Student: What is the target?

Tutor: It is the fructose IIA component of a phosphotransferase system (PTS) from Lactobacillales, part of the machinery bacteria use to take up sugar.

Student: The target sequence is MIGLILTGHGEFAIGVGHALEMIAGKQTAYKVVPFLESDPIETLENNLRDAMKELQEETEGIVVFADLLGGSPFKSAMVASMDFDNVEVVVGTNLPMLIEIAMLREFASSAQDVVTQSLTAGREAIQQVSLPTPQDKVVEEDGDGI

The starting design, a 66-residue minibinder, is QDYFYSRLLRIAENISRAEFKTLAERVLRFLERNGASEEKRRRVRRLFREARREARAARRRYRFDQ

A model of the two together, with the target as the first chain:
């Protein structure tokens, strides 16, 4: 099991975390650590360190998903992670990468494997969507596969 | 565990069939890369299939019960 920490500016982690649990159900080995406008940076860093300490006891590693490269959630996660083994930090978090990670992190043996998978999932999920033309419509089929 | 299947079912209820198939293929590919046995991969594939079918059955009952 690889632990999951979701962090970001304001209510980013709260809102995205709520959507994750709405779609994929309640998560175990999982922490939401927001950076609220009223929070000192020291409070954010300590809350991230506390989350890593708690998750370390039940996981083989941790991935922190932050909103923005160079933001305080990212920087505080990098600093806090120095006290722990097998902690990785991802930025540019979107909901599709988290949905996929929710399913596979219990099968992963390293945080790096989760990072690699999340980056592919997140990038492939970003797309422009257009309305199909009548000729492009495809009848949905029931198959013997998934 | 039971939690794994309940999460699969919830996802199957909340995303499209096409998205669920893509998720399944990606998870199974991940398991293969991480050295999961063929037996484990077959079991996980069955769980994905079962969750999709159960989610579809629930949608049909809801429509007929409305």
């Amino acid at each position: 099991m690889i632990g999951l920490i979701l962090t970001g500016h304001g209510e980013f982690a709260i809102g995205v975390g709520h959507a994750l649990e709405m779609i994929a159900g309640k998560q175990t080995a999982y922490k939401v650590v927001p950076f609220l406008e009223s929070d000192p940076i020291e409070t954010l860093e300590n809350n991230l360190r506390d989350a890593m300490k708690e998750l370390q006891e039940e996981t083989e590693g941790i991935v922190v998903f932050a909103d923005l490269l160079g933001g305080s959630p990212f920087k505080s996660a990098m600093v806090a992670s120095m006290d722990f083994d097998n902690v990785e930090v991802v930025v540019g978090t979107n909901l599709p990468m988290l949905i996929e990670i929710a399913m596979l992190r219990e099968f992963a043996s390293s945080a790096q494997d989760v990072v690699t998978q999340s980056l592919t999932a997140g990038r492939e999920a970003i797309q422009q969507v257009s309305l199909p033309t009548p000729q492009d419509k495809v009848v949905e089929e029931d198959g013997d596969g998934i | 565990q039971d939690y794994f299947y309940s999460r699969l079912l919830r996802i199957a209820e909340n995303i499209s069939r096409a998205e669920f198939k893509t998720l399944a293929e990606r998870v199974l590919r991940f398991l293969e890369r991480n050295g999961a046995s063929e037996e484990k991969r077959r079991r996980v594939r069955r769980l994905f299939r079962e969750a999709r079918r159960e989610a579809r059955a629930a949608r049909r009952r809801y429509r007929f019960d409305q």

Where does it sit?

Tutor: Its first two helices lie against the target's helices and adjoining loops, around residues 22–28 and 99–124. Its second and third helices also meet the target's acidic tail, which ends at I146. Every structure and outcome here comes from computational prediction, and none is measured.

Student: Take the starting sequence as the working design. Is R10→M likely to hurt the interaction?

Tutor: No, predicted binding stays about the same. R10, in the binder's first helix, hydrogen-bonds to the backbone of target M22 and rests against A24 and G25. Methionine keeps the packing without the bond, while binder R17 gains a salt bridge to target E140, which may compensate. R10 stays.

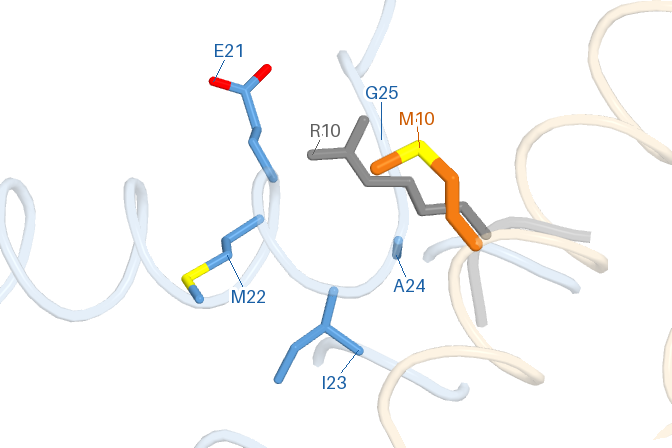
R10→M beside target M22, A24 and G25, with the old side chain gray, the new one orange and target residues blue. Throughout, dashed lines are the polar contacts of just the one model drawn; the text follows the consensus of the predictions, so the two can differ.

Student: Tell me what R52→K does to predicted affinity.

Tutor: It leaves predicted affinity essentially unchanged. R52, in the third helix, leans on target I146, whereas the shorter lysine finds no lasting partner. That contact seems to contribute little, and the substitution is not kept.

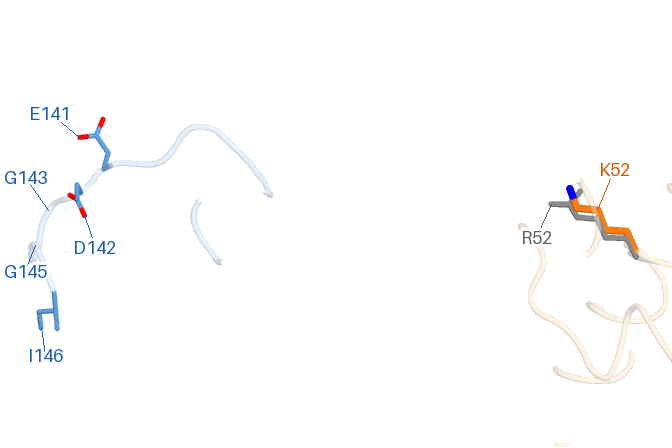
R52→K with target E141, D142, G145 and I146.

Student: Imagine a mutant that differs only by A36→I. How would its modelled affinity compare?

Tutor: It is predicted to be higher. A36 sits in a binder loop with no steady target contact. Isoleucine just grazes target F107, while binder K40 loses its contact with that ring. Extra hydrophobic surface there may help, but so light a touch hardly explains the gain. A36→I joins the working design.

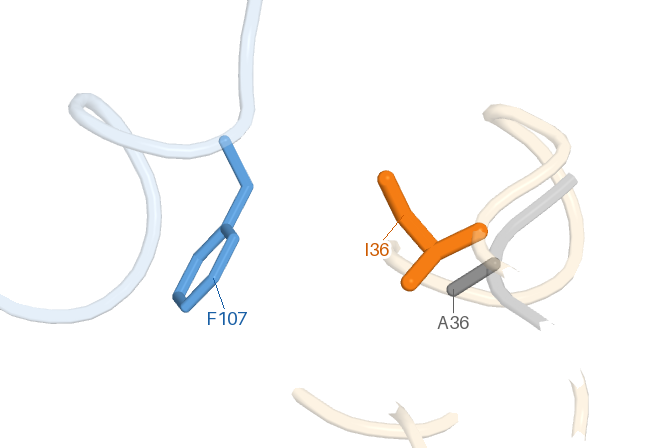
A36→I with target F107.

Student: Should N14→L be considered a gain-of-binding mutant?

Tutor: No, it is predicted to lose binding. N14, in the first helix, sits against target I23. Leucine might seem a natural partner for isoleucine, yet the mutant has no reliable bound arrangement. Perhaps the spot needs asparagine's polar amide, so N14 stays.

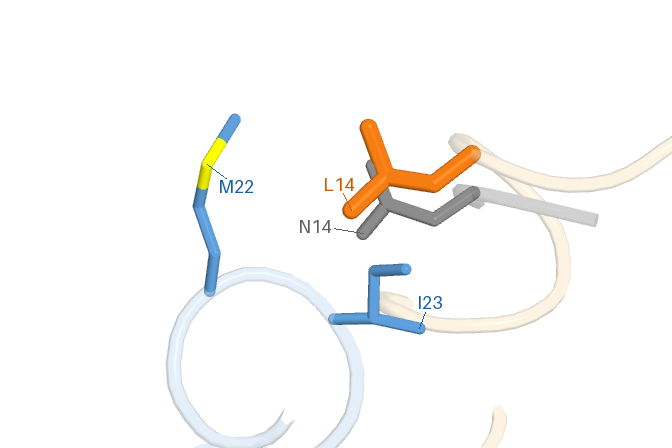
N14→L with target M22 and I23.

Student: Relative to the working design, would F30→T be expected to raise or lower binding?

Tutor: It is predicted to lower it. F30, in the second helix, lies across target L104, A108, D113 and Q117. With threonine, the binder cannot be placed with confidence. A small, partly polar side chain presumably cannot cover the surface the ring does, and F30 is retained.

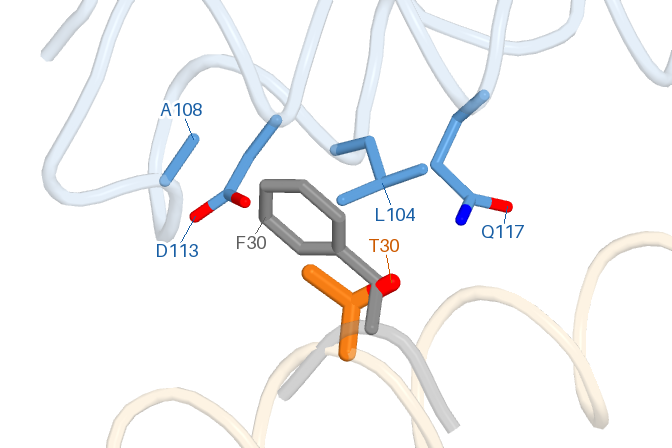
F30→T with target L104, A108, D113 and Q117.

Student: Is R7→F likely to hurt the interaction?

Tutor: Yes, predicted binding falls sharply. R7, in the first helix, packs against target A24 and M103 and forms a salt bridge with E106. The phenylalanine mutant has no trustworthy docked structure. It gives up both charge and flexibility for a rigid ring, and this mutant alone cannot separate those effects. It is set aside.

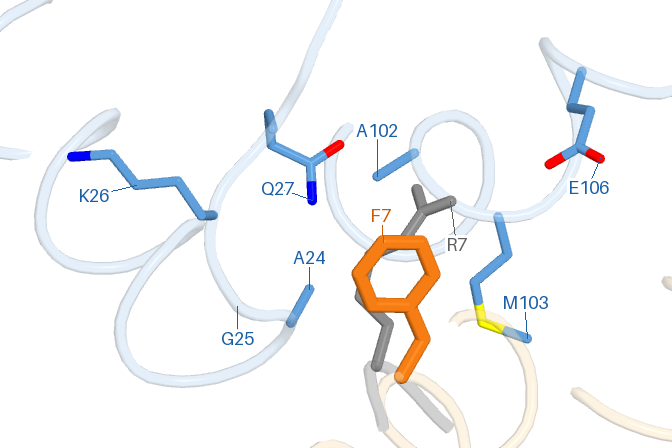
R7→F with target A24, A102, M103 and E106.

Student: What does V44→Y do to computed affinity?

Tutor: Very little, by prediction. V44, in the third helix, only brushes target F107, and tyrosine packs properly against it. Binder L23, V27 and F48 gain contact with target M103, while binder F4 loses it. The packing seems to be redistributed with no net benefit, so V44 stays.

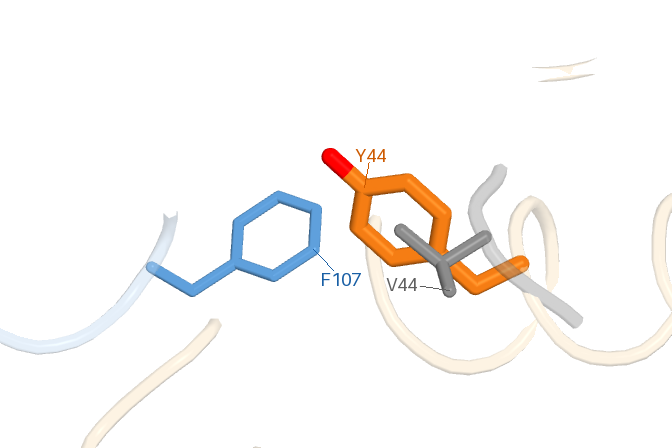
V44→Y with target F107.

Student: Suppose the only difference is R63→V. How would predicted affinity compare?

Tutor: It is expected to be comparable. Near the end of the third helix, neither arginine nor valine holds a steady target contact, which probably explains the tolerance. Binder K40 regains target F107 without apparent benefit, and the working design is unchanged.

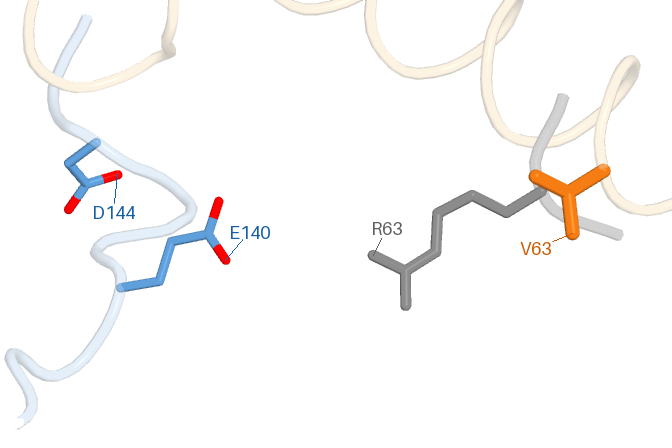
R63→V with target E140 and D144.

Student: Does R26→Y count as a gain-of-binding mutant?

Tutor: No, it brings a large predicted loss. R26, in the second helix, forms salt bridges with target E100 and E124, packs against E100, T120 and A121, and makes a backbone hydrogen bond with Q117. With tyrosine, no dependable complex emerges. A neutral ring cannot balance those acidic neighbors, which is the likely trouble. R26 stays.

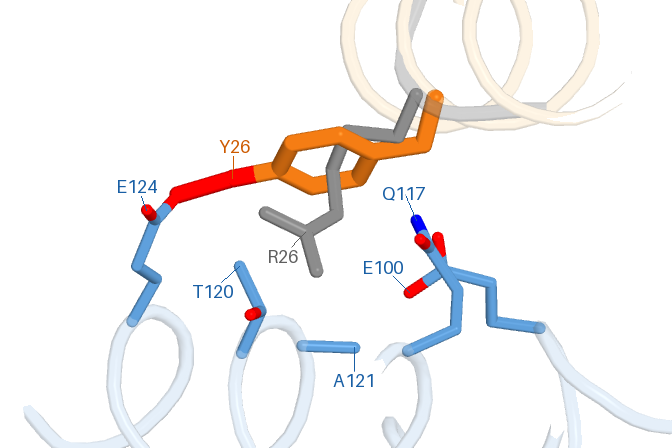
R26→Y with target E100, Q117, T120, A121 and E124.

Student: Would I11→V be expected to raise or lower binding?

Tutor: Raise it, the predictions say. In the first helix, both side chains nestle against target A24, I99 and M103, and the backbone hydrogen bond to target I23 persists. Binder K40 and V44 now pack against target F107, while binder L8 loses M103. Being one carbon smaller may let the helices settle better, though the local contacts don't show why. I11→V is carried forward alongside A36→I.

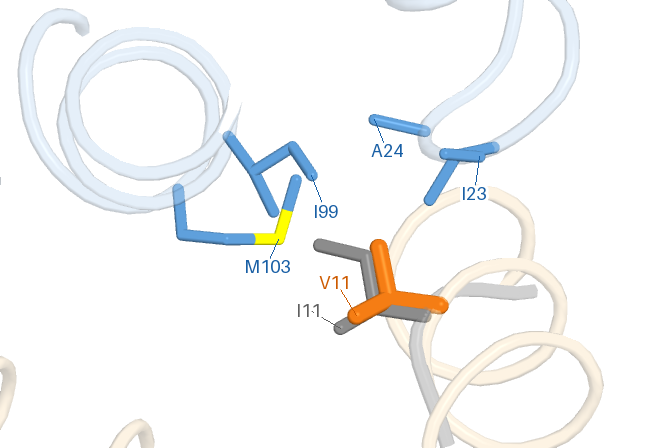
I11→V with target I23, A24, I99 and M103.

Student: Is F30→V likely to hurt the interaction?

Tutor: Yes, the predicted damage is severe. The ring's packing against target L104, A108, D113 and Q117 gives way to an uncertain placement of the binder. Valine is hydrophobic but, like threonine, short and branched near the backbone, so size and shape probably matter here. F30 remains.

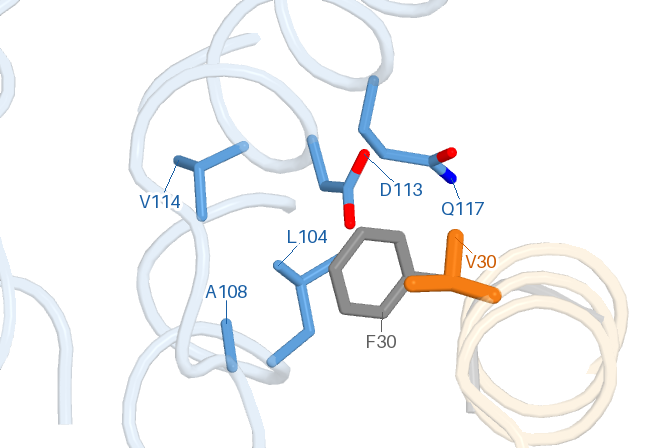
F30→V, laid onto the earlier design's pose, with target L104, A108, D113, V114 and Q117.

Student: Tell me what N14→D does to modelled affinity.

Tutor: It lowers predicted affinity greatly, so N14 stays. Aspartate still touches target I23. Binder R10 gains a hydrogen bond to the target's E21 backbone and V11 gains packing with I23, but binder F4, R26 and K40 lose target E106, A121 and F107, respectively. Neither aspartate nor leucine has a side-chain hydrogen-bond donor, which suggests that asparagine's amide matters. A negative charge may cost more still.

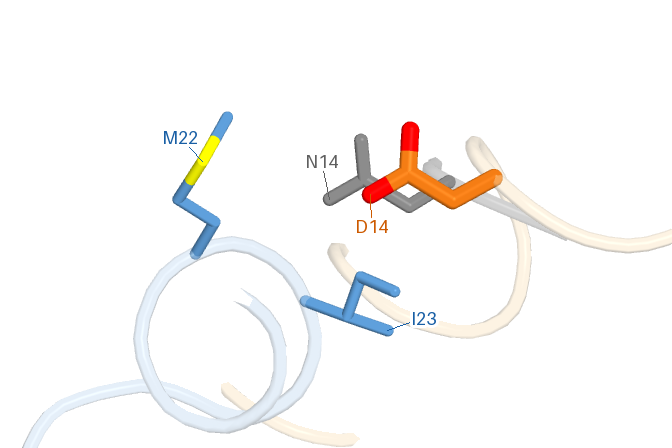
N14→D with target M22 and I23.

Student: Imagine changing only R56→Y. How would the expected affinity compare?

Tutor: Roughly unchanged, as modelled. R56, in the third helix, just reaches target D142, and tyrosine keeps no regular contact. There seems to be little to lose, and the substitution is not adopted.

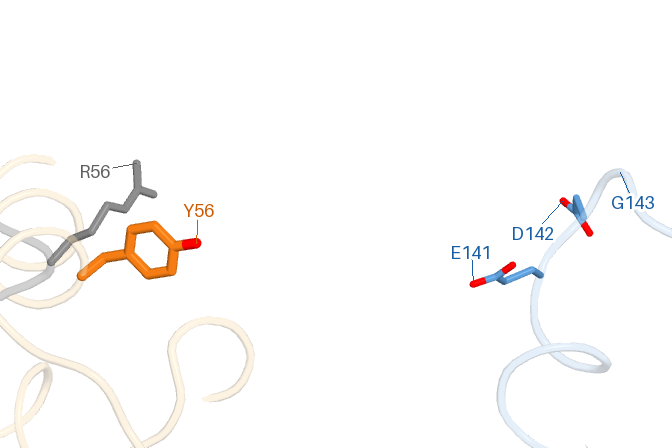
R56→Y with target E141, D142 and G143.

Student: Should R49→A be considered a gain-of-binding mutant?

Tutor: No, it is predicted to be neutral. R49, also in the third helix, hydrogen-bonds to the backbone of target G145 and lies against I146. Alanine gives up both. The tail may be too mobile for these contacts to be worth much. The working design keeps R49.

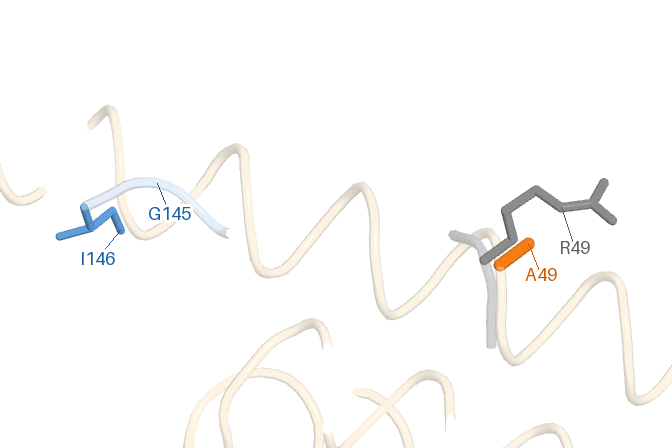
R49→A with target G145 and I146.

Student: Is R52→L predicted to raise or lower binding?

Tutor: Neither, as computed. Leucine drops arginine's hydrogen bond to the backbone of target I146 but packs against D144 and I146. Binder K21 also picks up target D144 and the G143 backbone. As with lysine, tail contacts change to little predicted effect, so R52 stays.

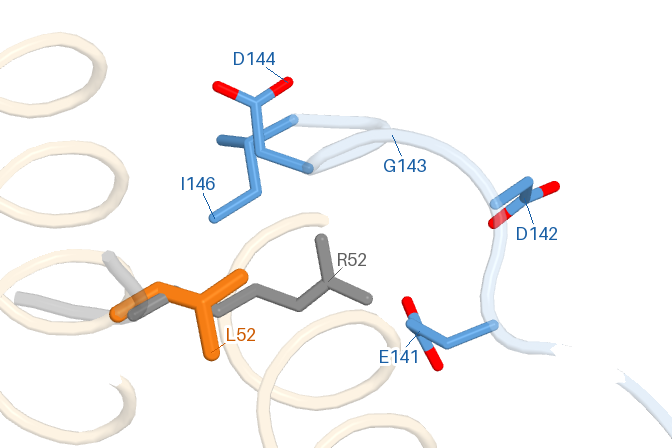
R52→L with target D142, G143, D144 and I146.

Student: Is R7→M likely to hurt the interaction?

Tutor: No, it is predicted to help. In the working design, R7 touches target A24 and pairs with E106. Methionine gives up the salt bridge and packs against A24, A102 and M103. Binder V11 gains target I23, binder L23 gains M103, and R26 gains a hydrogen bond to T120. So the charge is dispensable, and phenylalanine's trouble was more likely its shape: a flexible hydrophobic chain seems to fit where a rigid ring does not. R7→M is carried forward.

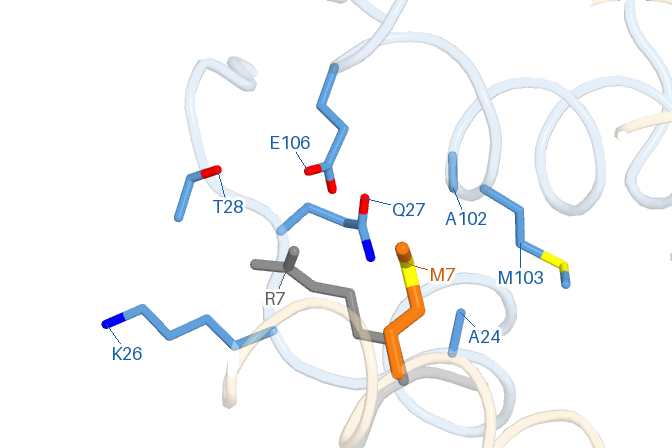
R7→M with target A24, A102, M103 and E106.

Student: What is E25→R expected to do to affinity?

Tutor: It leaves predicted affinity about where it was. E25, in the second helix, scarcely meets target I146, while arginine forms a salt bridge with D144. The charges suit each other, but an exposed pair on the tail may be worth little. It is not kept.

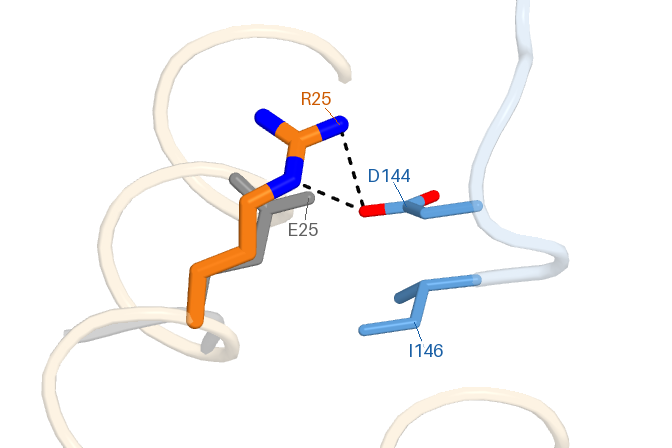
E25→R with target D144 and I146.

Student: Which design is best overall?

Tutor: The one carrying R7→M/I11→V/A36→I, which is predicted to bind far better than the start, with a confidently modelled interface.

Its sequence is QDYFYSMLLRVAENISRAEFKTLAERVLRFLERNGISEEKRRRVRRLFREARREARAARRRYRFDQ

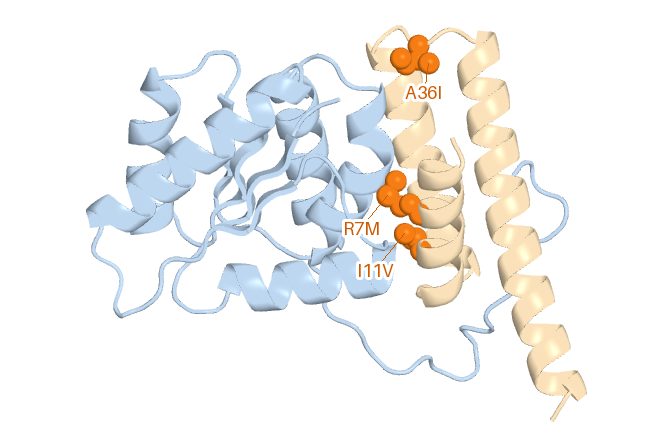
The whole final complex, with the target pale blue, the binder pale orange and the side chains that differ from the start as orange spheres.

Student: What does this target want from a binder?

Tutor: The predictions favor an interface carried by the binder's first two helices. In the first, they favor flexible, hydrophobic methionine at 7 against target A24, A102 and M103, and compact valine at 11 beside target I99 and M103. Asparagine is preferred at 14, where it hydrogen-bonds to the target's I23 backbone in the final model.

In the second helix, they favor arginine at 26 to pair with target E100 and E124, and a large aromatic side chain at 30 over target L104 and A108. Isoleucine at loop position 36, near target F107, also helps, for less clear reasons.

They disfavor an aromatic ring in place of either arginine, at 7 or 26, leucine or aspartate at 14, and small branched residues at 30. Adding or removing individual contacts with the target's acidic tail makes little predicted difference, so the models favor attention to shape and charge on its helical face.